Substitutions in a minibinder against the putative toxin YafO

The target was the putative toxin YafO from Gammaproteobacteria.

Target sequence: MPSVELHVSLIEALGQEEAERLKSLFFAYKADHRPETFGRDVPFDWPAHVAQSELRHIHLLSDEQITRYKRLGIRRQIKQTSDMFLVYVQHLTQRHRYLLIAVIPEPAHERCRRQLTRLPGYADIAEAFHSS

Starting minibinder sequence: MSKEEKLFKKFLEEMKKNGPTNKSIKNLFFAYKEIVLDEYEEEIEELEEEEDEDDEEVEDELDDIKEEIEERIDDYQDKAIDKIYKEFKKEKQ

Folding the sequences together gives this model.
Amino acid sequence: MPSVELHVSLIEALGQEEAERLKSLFFAYKADHRPETFGRDVPFDWPAHVAQSELRHIHLLSDEQITRYKRLGIRRQIKQTSDMFLVYVQHLTQRHRYLLIAVIPEPAHERCRRQLTRLPGYADIAEAFHSS
Amino acid sequence: MSKEEKLFKKFLEEMKKNGPTNKSIKNLFFAYKEIVLDEYEEEIEELEEEEDEDDEEVEDELDDIKEEIEERIDDYQDKAIDKIYKEFKKEKQ
């Protein structure tokens, strides 16, 4: 059974109600019931500190994107992309444990490329989680 | 013995000397990721050499490879952690 934790930074950014909604969606996702909101799920591969933290991100799809992918017959998760990221980490050794850390708003790809995000700080949070 | 088993045994010997640490576990994970990526390198290069980069079938095959890589990595990581628990802890209470 997955165990999903919320970091205070996510709660502060989204408020308790929306953070709890994401927690519920993420729990379903790791229980093999992917929400339509969750698209491509990939690791961060740069810079080195972030990549070594085992951080991952899920592309969060808008209602318009969900509708468009359905209309186009695009059902594969890996092909469903957006420019808004849910940042999370799986515990290194307690593999059922996950921590939701932050949302990187649009334009997420550009923000990451220009290093205009708090990814180094999120990597520190991930490292603390691995040690807990 | 498979590459996966040889890799695990190599890192297990180090962990026996210094204990399993987050760093040693990450080093094992990184080494396995490199092995898997290397196994698919030639197939990826052949697909990327096709002149029609907008070909939907080529994109689908590359995505299939990425998904297979992710599945192998995740499965190995879970199994490696289980083996480490067995080696350094007897049973969870």
């Amino acid at each position: 059974m997955p165990s999903v934790e919320l970091h205070v930074s996510l709660i502060e950014a989204l408020g308790q109600e929306e953070a709890e909604r994401l927690k519920s969606l993420f729990f379903a996702y790791k229980a093999d019931h992917r929400p339509e909101t969750f698209g491509r799920d990939v690791p961060f591969d740069w810079p080195a500190h972030v990549a070594q933290s085992e951080l991952r991100h899920i592309h969060l799809l808008s209602d318009e994107q969900i509708t468009r992918y359905k209309r186009l017959g695009i059902r594969r998760q890996i092909k469903q992309t957006s420019d808004m990221f849910l940042v999370y980490v799986q515990h290194l050794t307690q593999r059922h444990r996950y921590l939701l850390i932050a949302v990187i708003p649009e334009p997420a790809h550009e923000r990451c490329r220009r290093q205009l995000t708090r990814l180094p700080g999120y990597a520190d949070i991930a490292e603390a989680f691995h040690s807990s | 013995m498979s590459k996966e088993e040889k890799l695990f045994k190599k890192f297990l010997e180090e962990m026996k000397k210094n204990g399993p640490t987050n760093k040693s576990i990450k080093n094992l994970f990184f080494a396995y990721k490199e092995i898997v990526l290397d196994e698919y390198e030639e197939e990826i290069e052949e697909l990327e050499e096709e002149e029609d980069e907008d070909d939907e079938e080529v994109e689908d095959e590359l995505d299939d490879i990425k998904e297979e890589i992710e599945e192998r990595i995740d499965d190995y990581q879970d199994k490696a952690i289980d083996k480490i628990y067995k080696e350094f802890k007897k049973e969870k209470q």

All structures and binding effects described here were predicted by computation, and none was measured.

The first candidate, E67->W + Q77->W, was a far poorer predicted binder than the starting design, which served as the initial reference. In binder helix 3, E67 had formed a salt bridge with target R76 and rested against I78, whereas W67 found no stable partner. W77 exchanged a hydrogen bond to target R95 for one to the L92 backbone and lay against both residues. Nearby packing also shifted, suggesting that the bulky rings fitted these polar sites poorly.

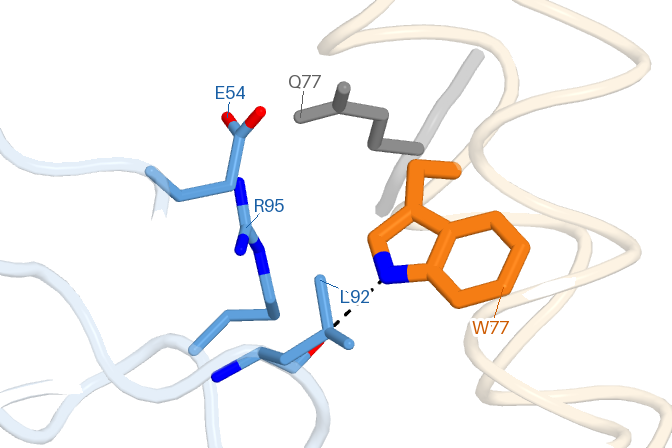
Q77->W beside target E54, L92 and R95, with the old side chain in gray, the new one in orange and target residues in blue. Only one of the repeated predictions is pictured each time, with dashes for its possible hydrogen bonds; a bond that most other predictions lack is treated as absent in the text.

D64->R + I81->S gave a predicted loss. Binder D64 had paired with target R76, but R64 only grazed it, plausibly because two positive side chains repel. The smaller S81 still lay against target T93 and R95, though it probably buried less nonpolar surface than isoleucine.

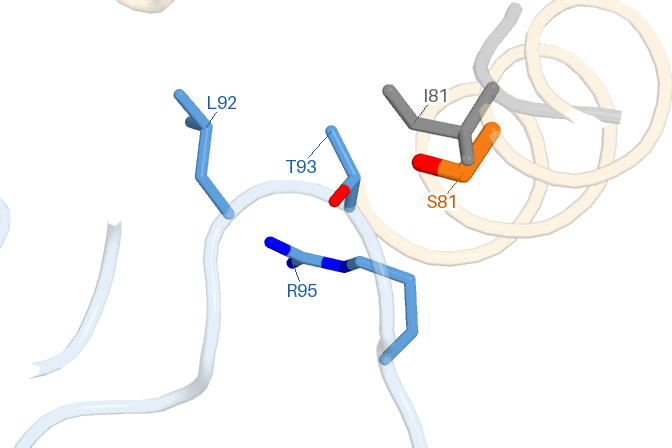
I81->S with target L92, T93 and R95.

D64->N + I81->L was also expected to hurt. Neutral N64 reduced the salt bridge with target R76 to a hydrogen bond, while L81 kept the packing against target T93 and R95. Among other shifts, binder D78 lost its salt bridge to target R95, and binder K66 approached the like-charged target R40. Poorer charge pairing may have outweighed a new bridge from binder D63 to R40.

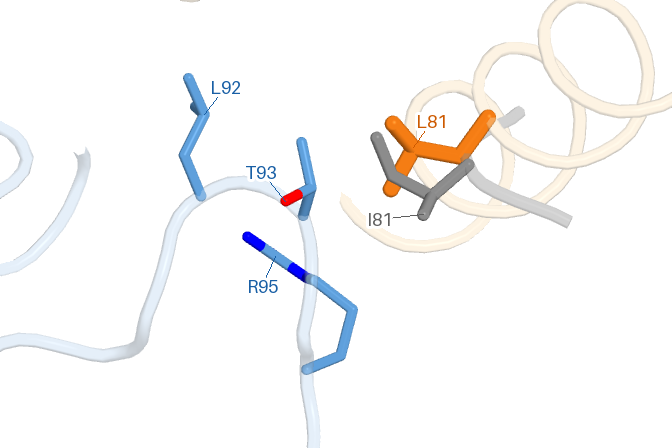
I81->L with target L92, T93 and R95.

E70->D produced a better predicted binder and became the reference. Both acids formed a salt bridge from helix 3 to target R56, and the only contact change was the loss of a hydrogen bond from binder K26 to the target Q52 backbone. The contacts therefore did not explain the gain, although the shorter aspartate may give up less flexibility on pairing.

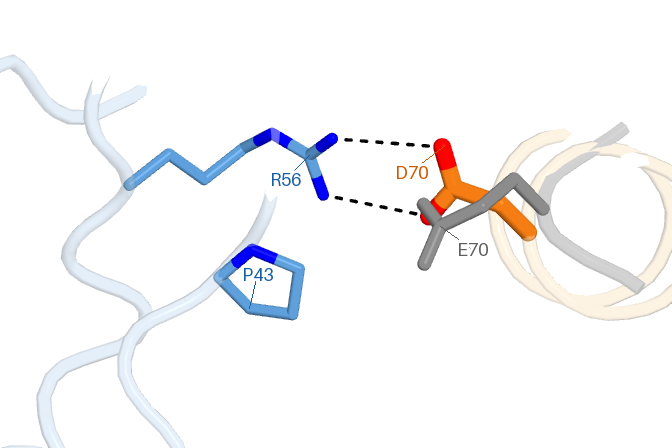
E70->D beside target P43 and R56.

E59->D left predicted binding essentially unchanged and was not retained. Either acid merely brushed target K79, so shortening the side chain apparently had little to disturb.

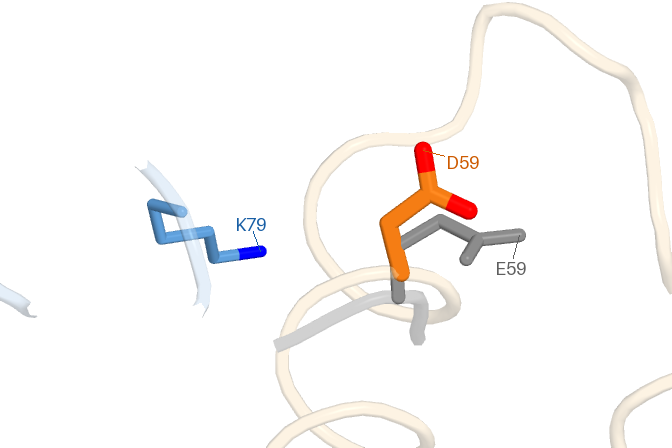
E59->D near target K79.

Q77->M caused a large predicted loss. Binder Q77 had hydrogen-bonded to target R95, and methionine, although similar in length, lacks the amide that made this possible. The candidate could not be placed reliably on the target, so its contacts were unknown, but this single substitution suggested a need for the polar group.

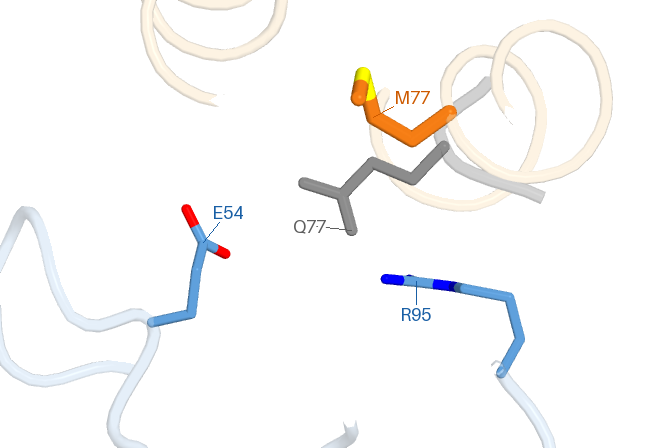
Q77->M laid onto the reference's pose, with target E54 and R95.

With D64->P, the design became a poorer predicted binder. Proline still touched target R76 but could not replace the aspartate's salt bridge. Losing the charge was a likely cause, consistent with the earlier arginine and asparagine candidates, though proline may also have strained helix 3.

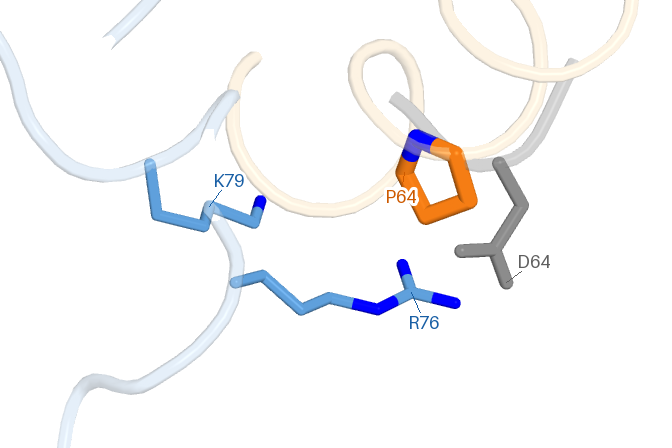
D64->P beside target R76 and K79.

A predicted loss also followed N22->D + D78->Q. In binder helix 2, D22 stayed against target L92 but lacked the hydrogen bonds that N22 had made to target S131 and the H130 backbone. Binder Q78 remained next to target R95 without the former salt bridge. Each substitution preserved packing while removing polar bonding, and either could have been responsible.

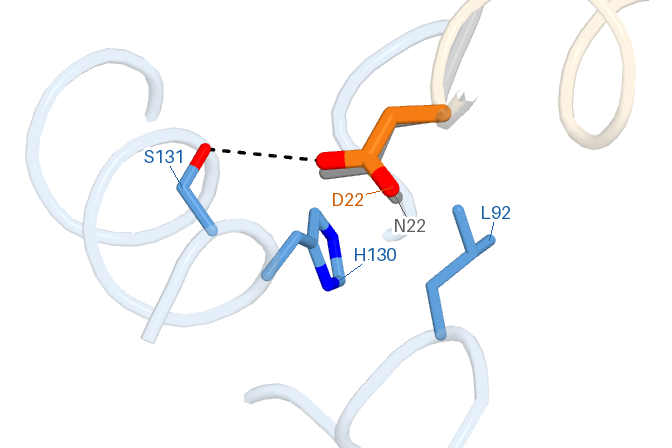
N22->D with target L92, H130 and S131.

K26->Q + K66->E brought a predicted gain, and both substitutions joined D70 in the reference. Binder Q26 stayed against target L92, replaced the salt bridge to E127 with a hydrogen bond, and restored the bond to the Q52 backbone. Whereas binder K66 had only skimmed target I78, E66 packed against it and formed a salt bridge with R40. Binder Q77 also gained a hydrogen bond to target E54. An acid plausibly suited the basic surface around R40, but neither substitution was tested alone.

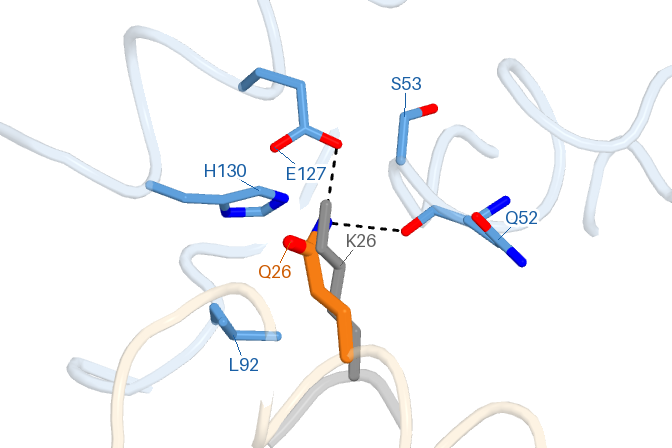
K26->Q among target Q52, L92, E127 and H130.

E59->Q made no appreciable difference to predicted binding, and the reference stood. Glutamine was as marginally engaged with target K79 as glutamate had been, suggesting that charge mattered little at this peripheral position.

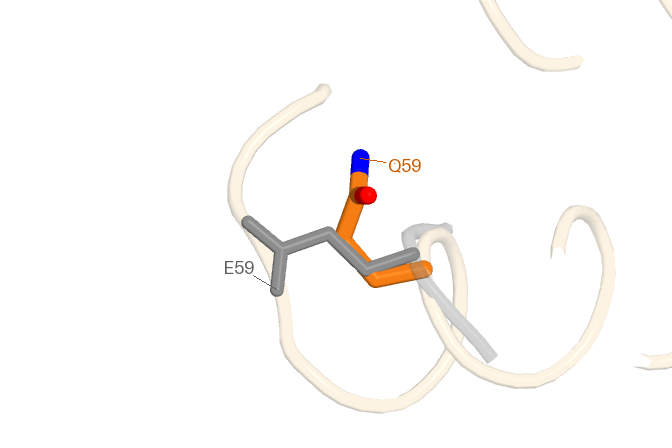
E59->Q, with no target residue close enough to be drawn.

Q26->R + F30->W was expected to hurt binding. R26 formed a salt bridge with target E127 and kept the Q52 backbone bond, but its packing moved from L92 to Q52. Binder F30 had rested on target Q52, whereas the larger W30 lay against A51. Binder Q77 also lost its bond to target E54, so the added bulk may have unsettled the fit around helix 2.

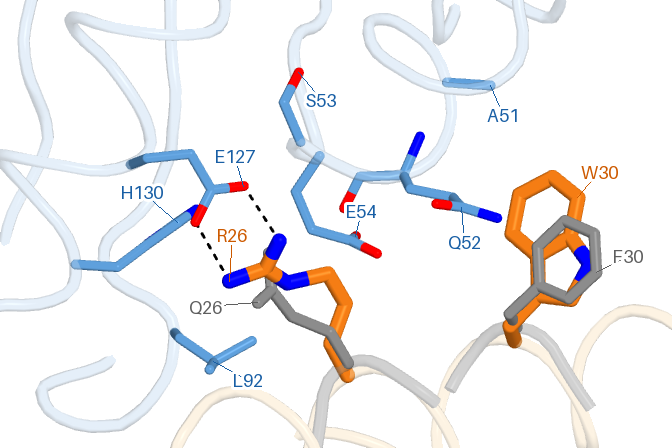
Q26->R + F30->W with target A51, Q52, E54, L92 and E127.

N22->H + Q77->V yielded a much poorer predicted binder. H22 kept the packing against target L92 and H130, while its hydrogen bond moved from the H130 backbone to S131. V77 touched target R95 but could not reproduce the glutamine's hydrogen bonds to E54 and R95. Given the methionine result, position 77 was the likelier source of the loss.

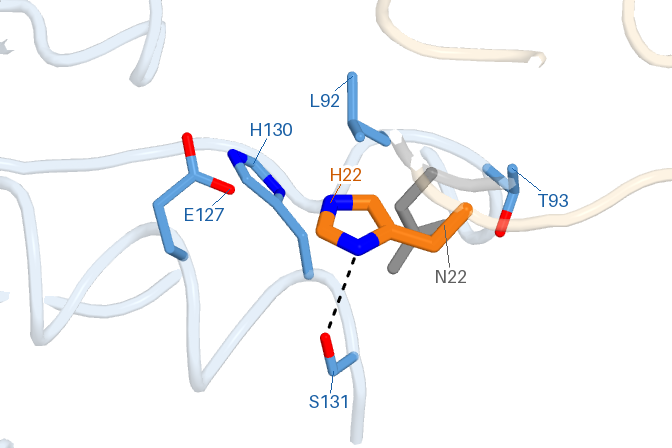
N22->H beside target L92, H130 and S131.

Y85->I was predicted to be neutral and was not carried forward. Although binder Y85 had bonded to the backbone of target T93 in the starting design, it hardly reached that residue in the reference. I85 made no lasting contact, apparently at little cost.

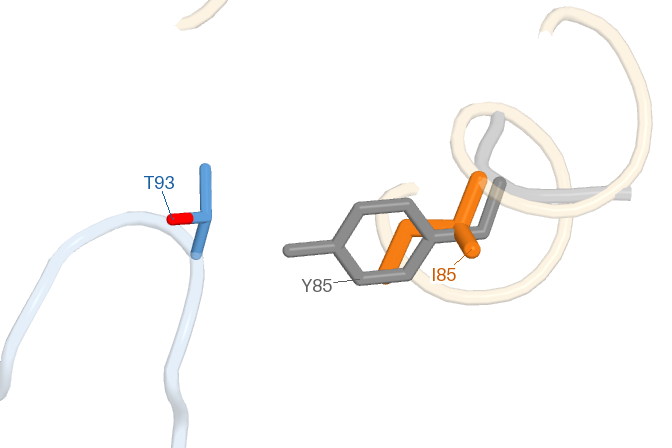
Y85->I near target T93.

D64->Q + D70->S resulted in a predicted loss. The binder's aspartates had formed salt bridges with target R76 and R56, respectively, and their neutral replacements made only glancing contact. Binder D60 also lost its bridge to R76. Polarity without charge seemed insufficient opposite these arginines.

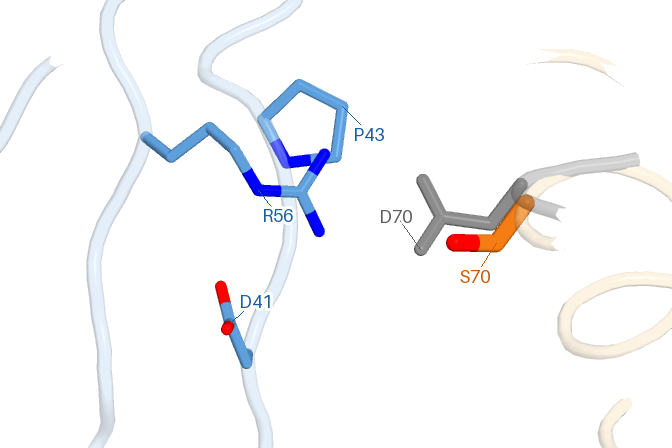
D70->S with target D41, P43 and R56.

The candidate carrying Q26->R + E67->D was a poorer predicted binder. R26 paired with target E127 but gave up the L92 packing and the Q52 backbone bond. D67 preserved the glutamate's contacts with target R76 and I78, although binder D60 no longer bridged to R76. Position 26 lost contact with L92 in both arginine candidates, a possible shared cause that neither isolated.

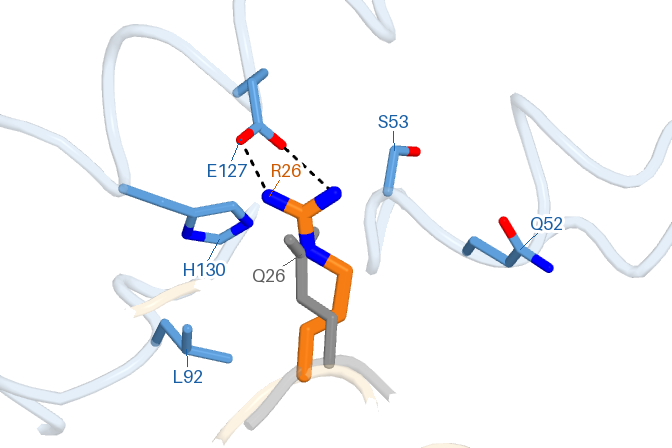
Q26->R among target Q52, L92, E127 and H130.

F29->L + D63->P led to a large predicted loss. Binder F29 had packed against target L92, which the smaller L29 scarcely reached. P63 lost the aspartate's contact with target I78 and its salt bridge to K79. Binder D60 also lost its bridges to target R76 and K79, and binder E66 its packing against I78, as might happen if proline distorted helix 3.

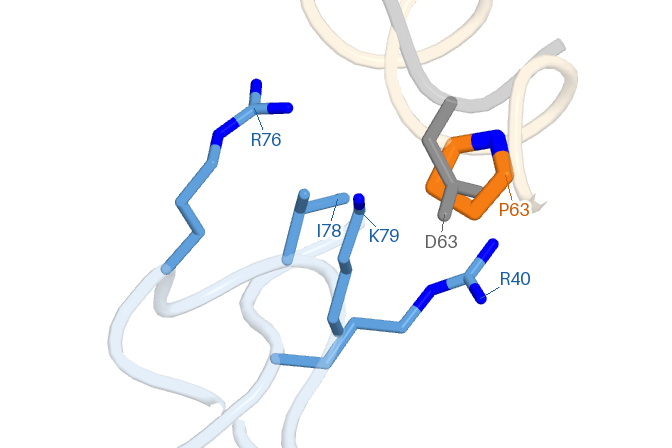
D63->P with target R40, R76, I78 and K79.

D63->A was expected neither to help nor to hurt, and the reference was kept. Alanine gave up the salt bridge to target K79 and only brushed R76 and I78. The aspartate thus appeared dispensable, implying that the preceding loss arose from proline's effect on the backbone, from F29->L, or from both.

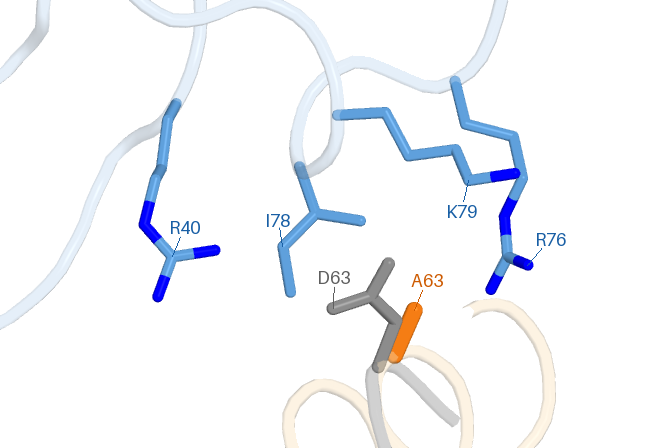
D63->A with target R40, R76, I78 and K79.

F29->Y + K33->R made a far poorer predicted binder. Y29 retained the packing against target L92 and added a hydrogen bond to its backbone, whereas R33 lost the lysine's salt bridge to target E54 and settled on no other partner. The missing bridge or the cost of burying a hydroxyl may have contributed, but the two could not be separated.

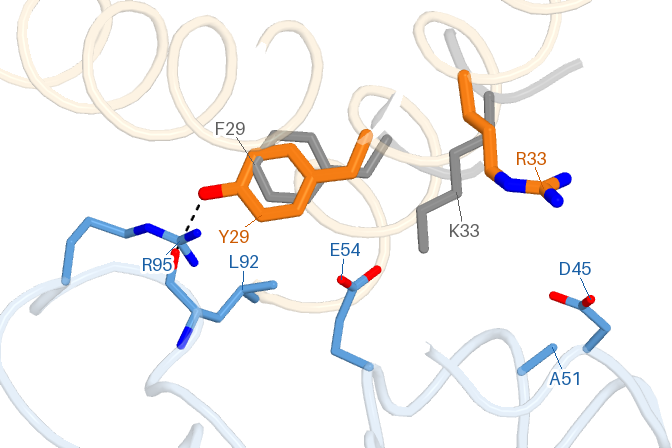
F29->Y + K33->R with target D45, A51, E54, L92 and R95.

The best design overall carried K26->Q + K66->E + E70->D. It was a better predicted binder than the starting design, and its interface was modelled with confidence.

Final minibinder sequence: MSKEEKLFKKFLEEMKKNGPTNKSIQNLFFAYKEIVLDEYEEEIEELEEEEDEDDEEVEDELDDIEEEIDERIDDYQDKAIDKIYKEFKKEKQ

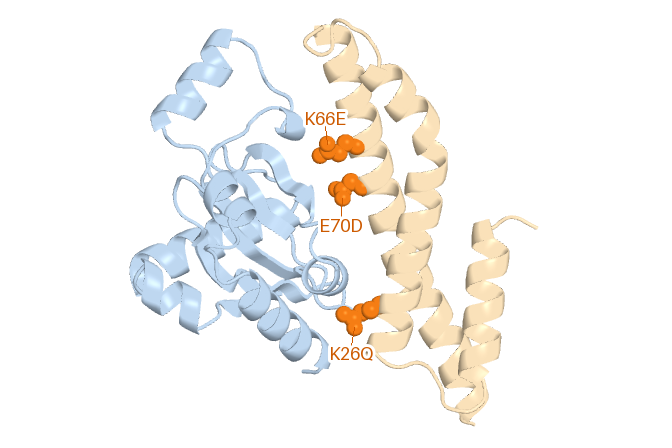
The final complex, with the target in pale blue, the binder in pale orange and side chains that differ from the start as orange spheres.

Taken together, the predictions favored an acidic face on binder helix 3 opposite the target's basic residues. Binder D60, D64 and E67 met target R76, with D60 also reaching K79, while binder E66 met target R40 and binder D70 met target R56. Aspartate was preferred over glutamate at position 70. Farther along, the favored design kept binder Q77 hydrogen-bonded to target E54 and R95, supported by the binder's acidic D78 and nonpolar I81.

On helix 2, the predictions favored binder N22, I25, Q26 and F29 gathered around target L92, with the amides bonding to the target backbone, binder F30 against target Q52, and binder K33 paired with target E54. Binder positions 59 and 85 tolerated the substitutions tried, and position 63 tolerated alanine. The predictions argued against hydrophobic residues at 77, removal of the charge at 64, and proline within helix 3. On the weaker evidence of paired substitutions, they also disfavored arginine at 26 or 33 and replacement of N22 or F29.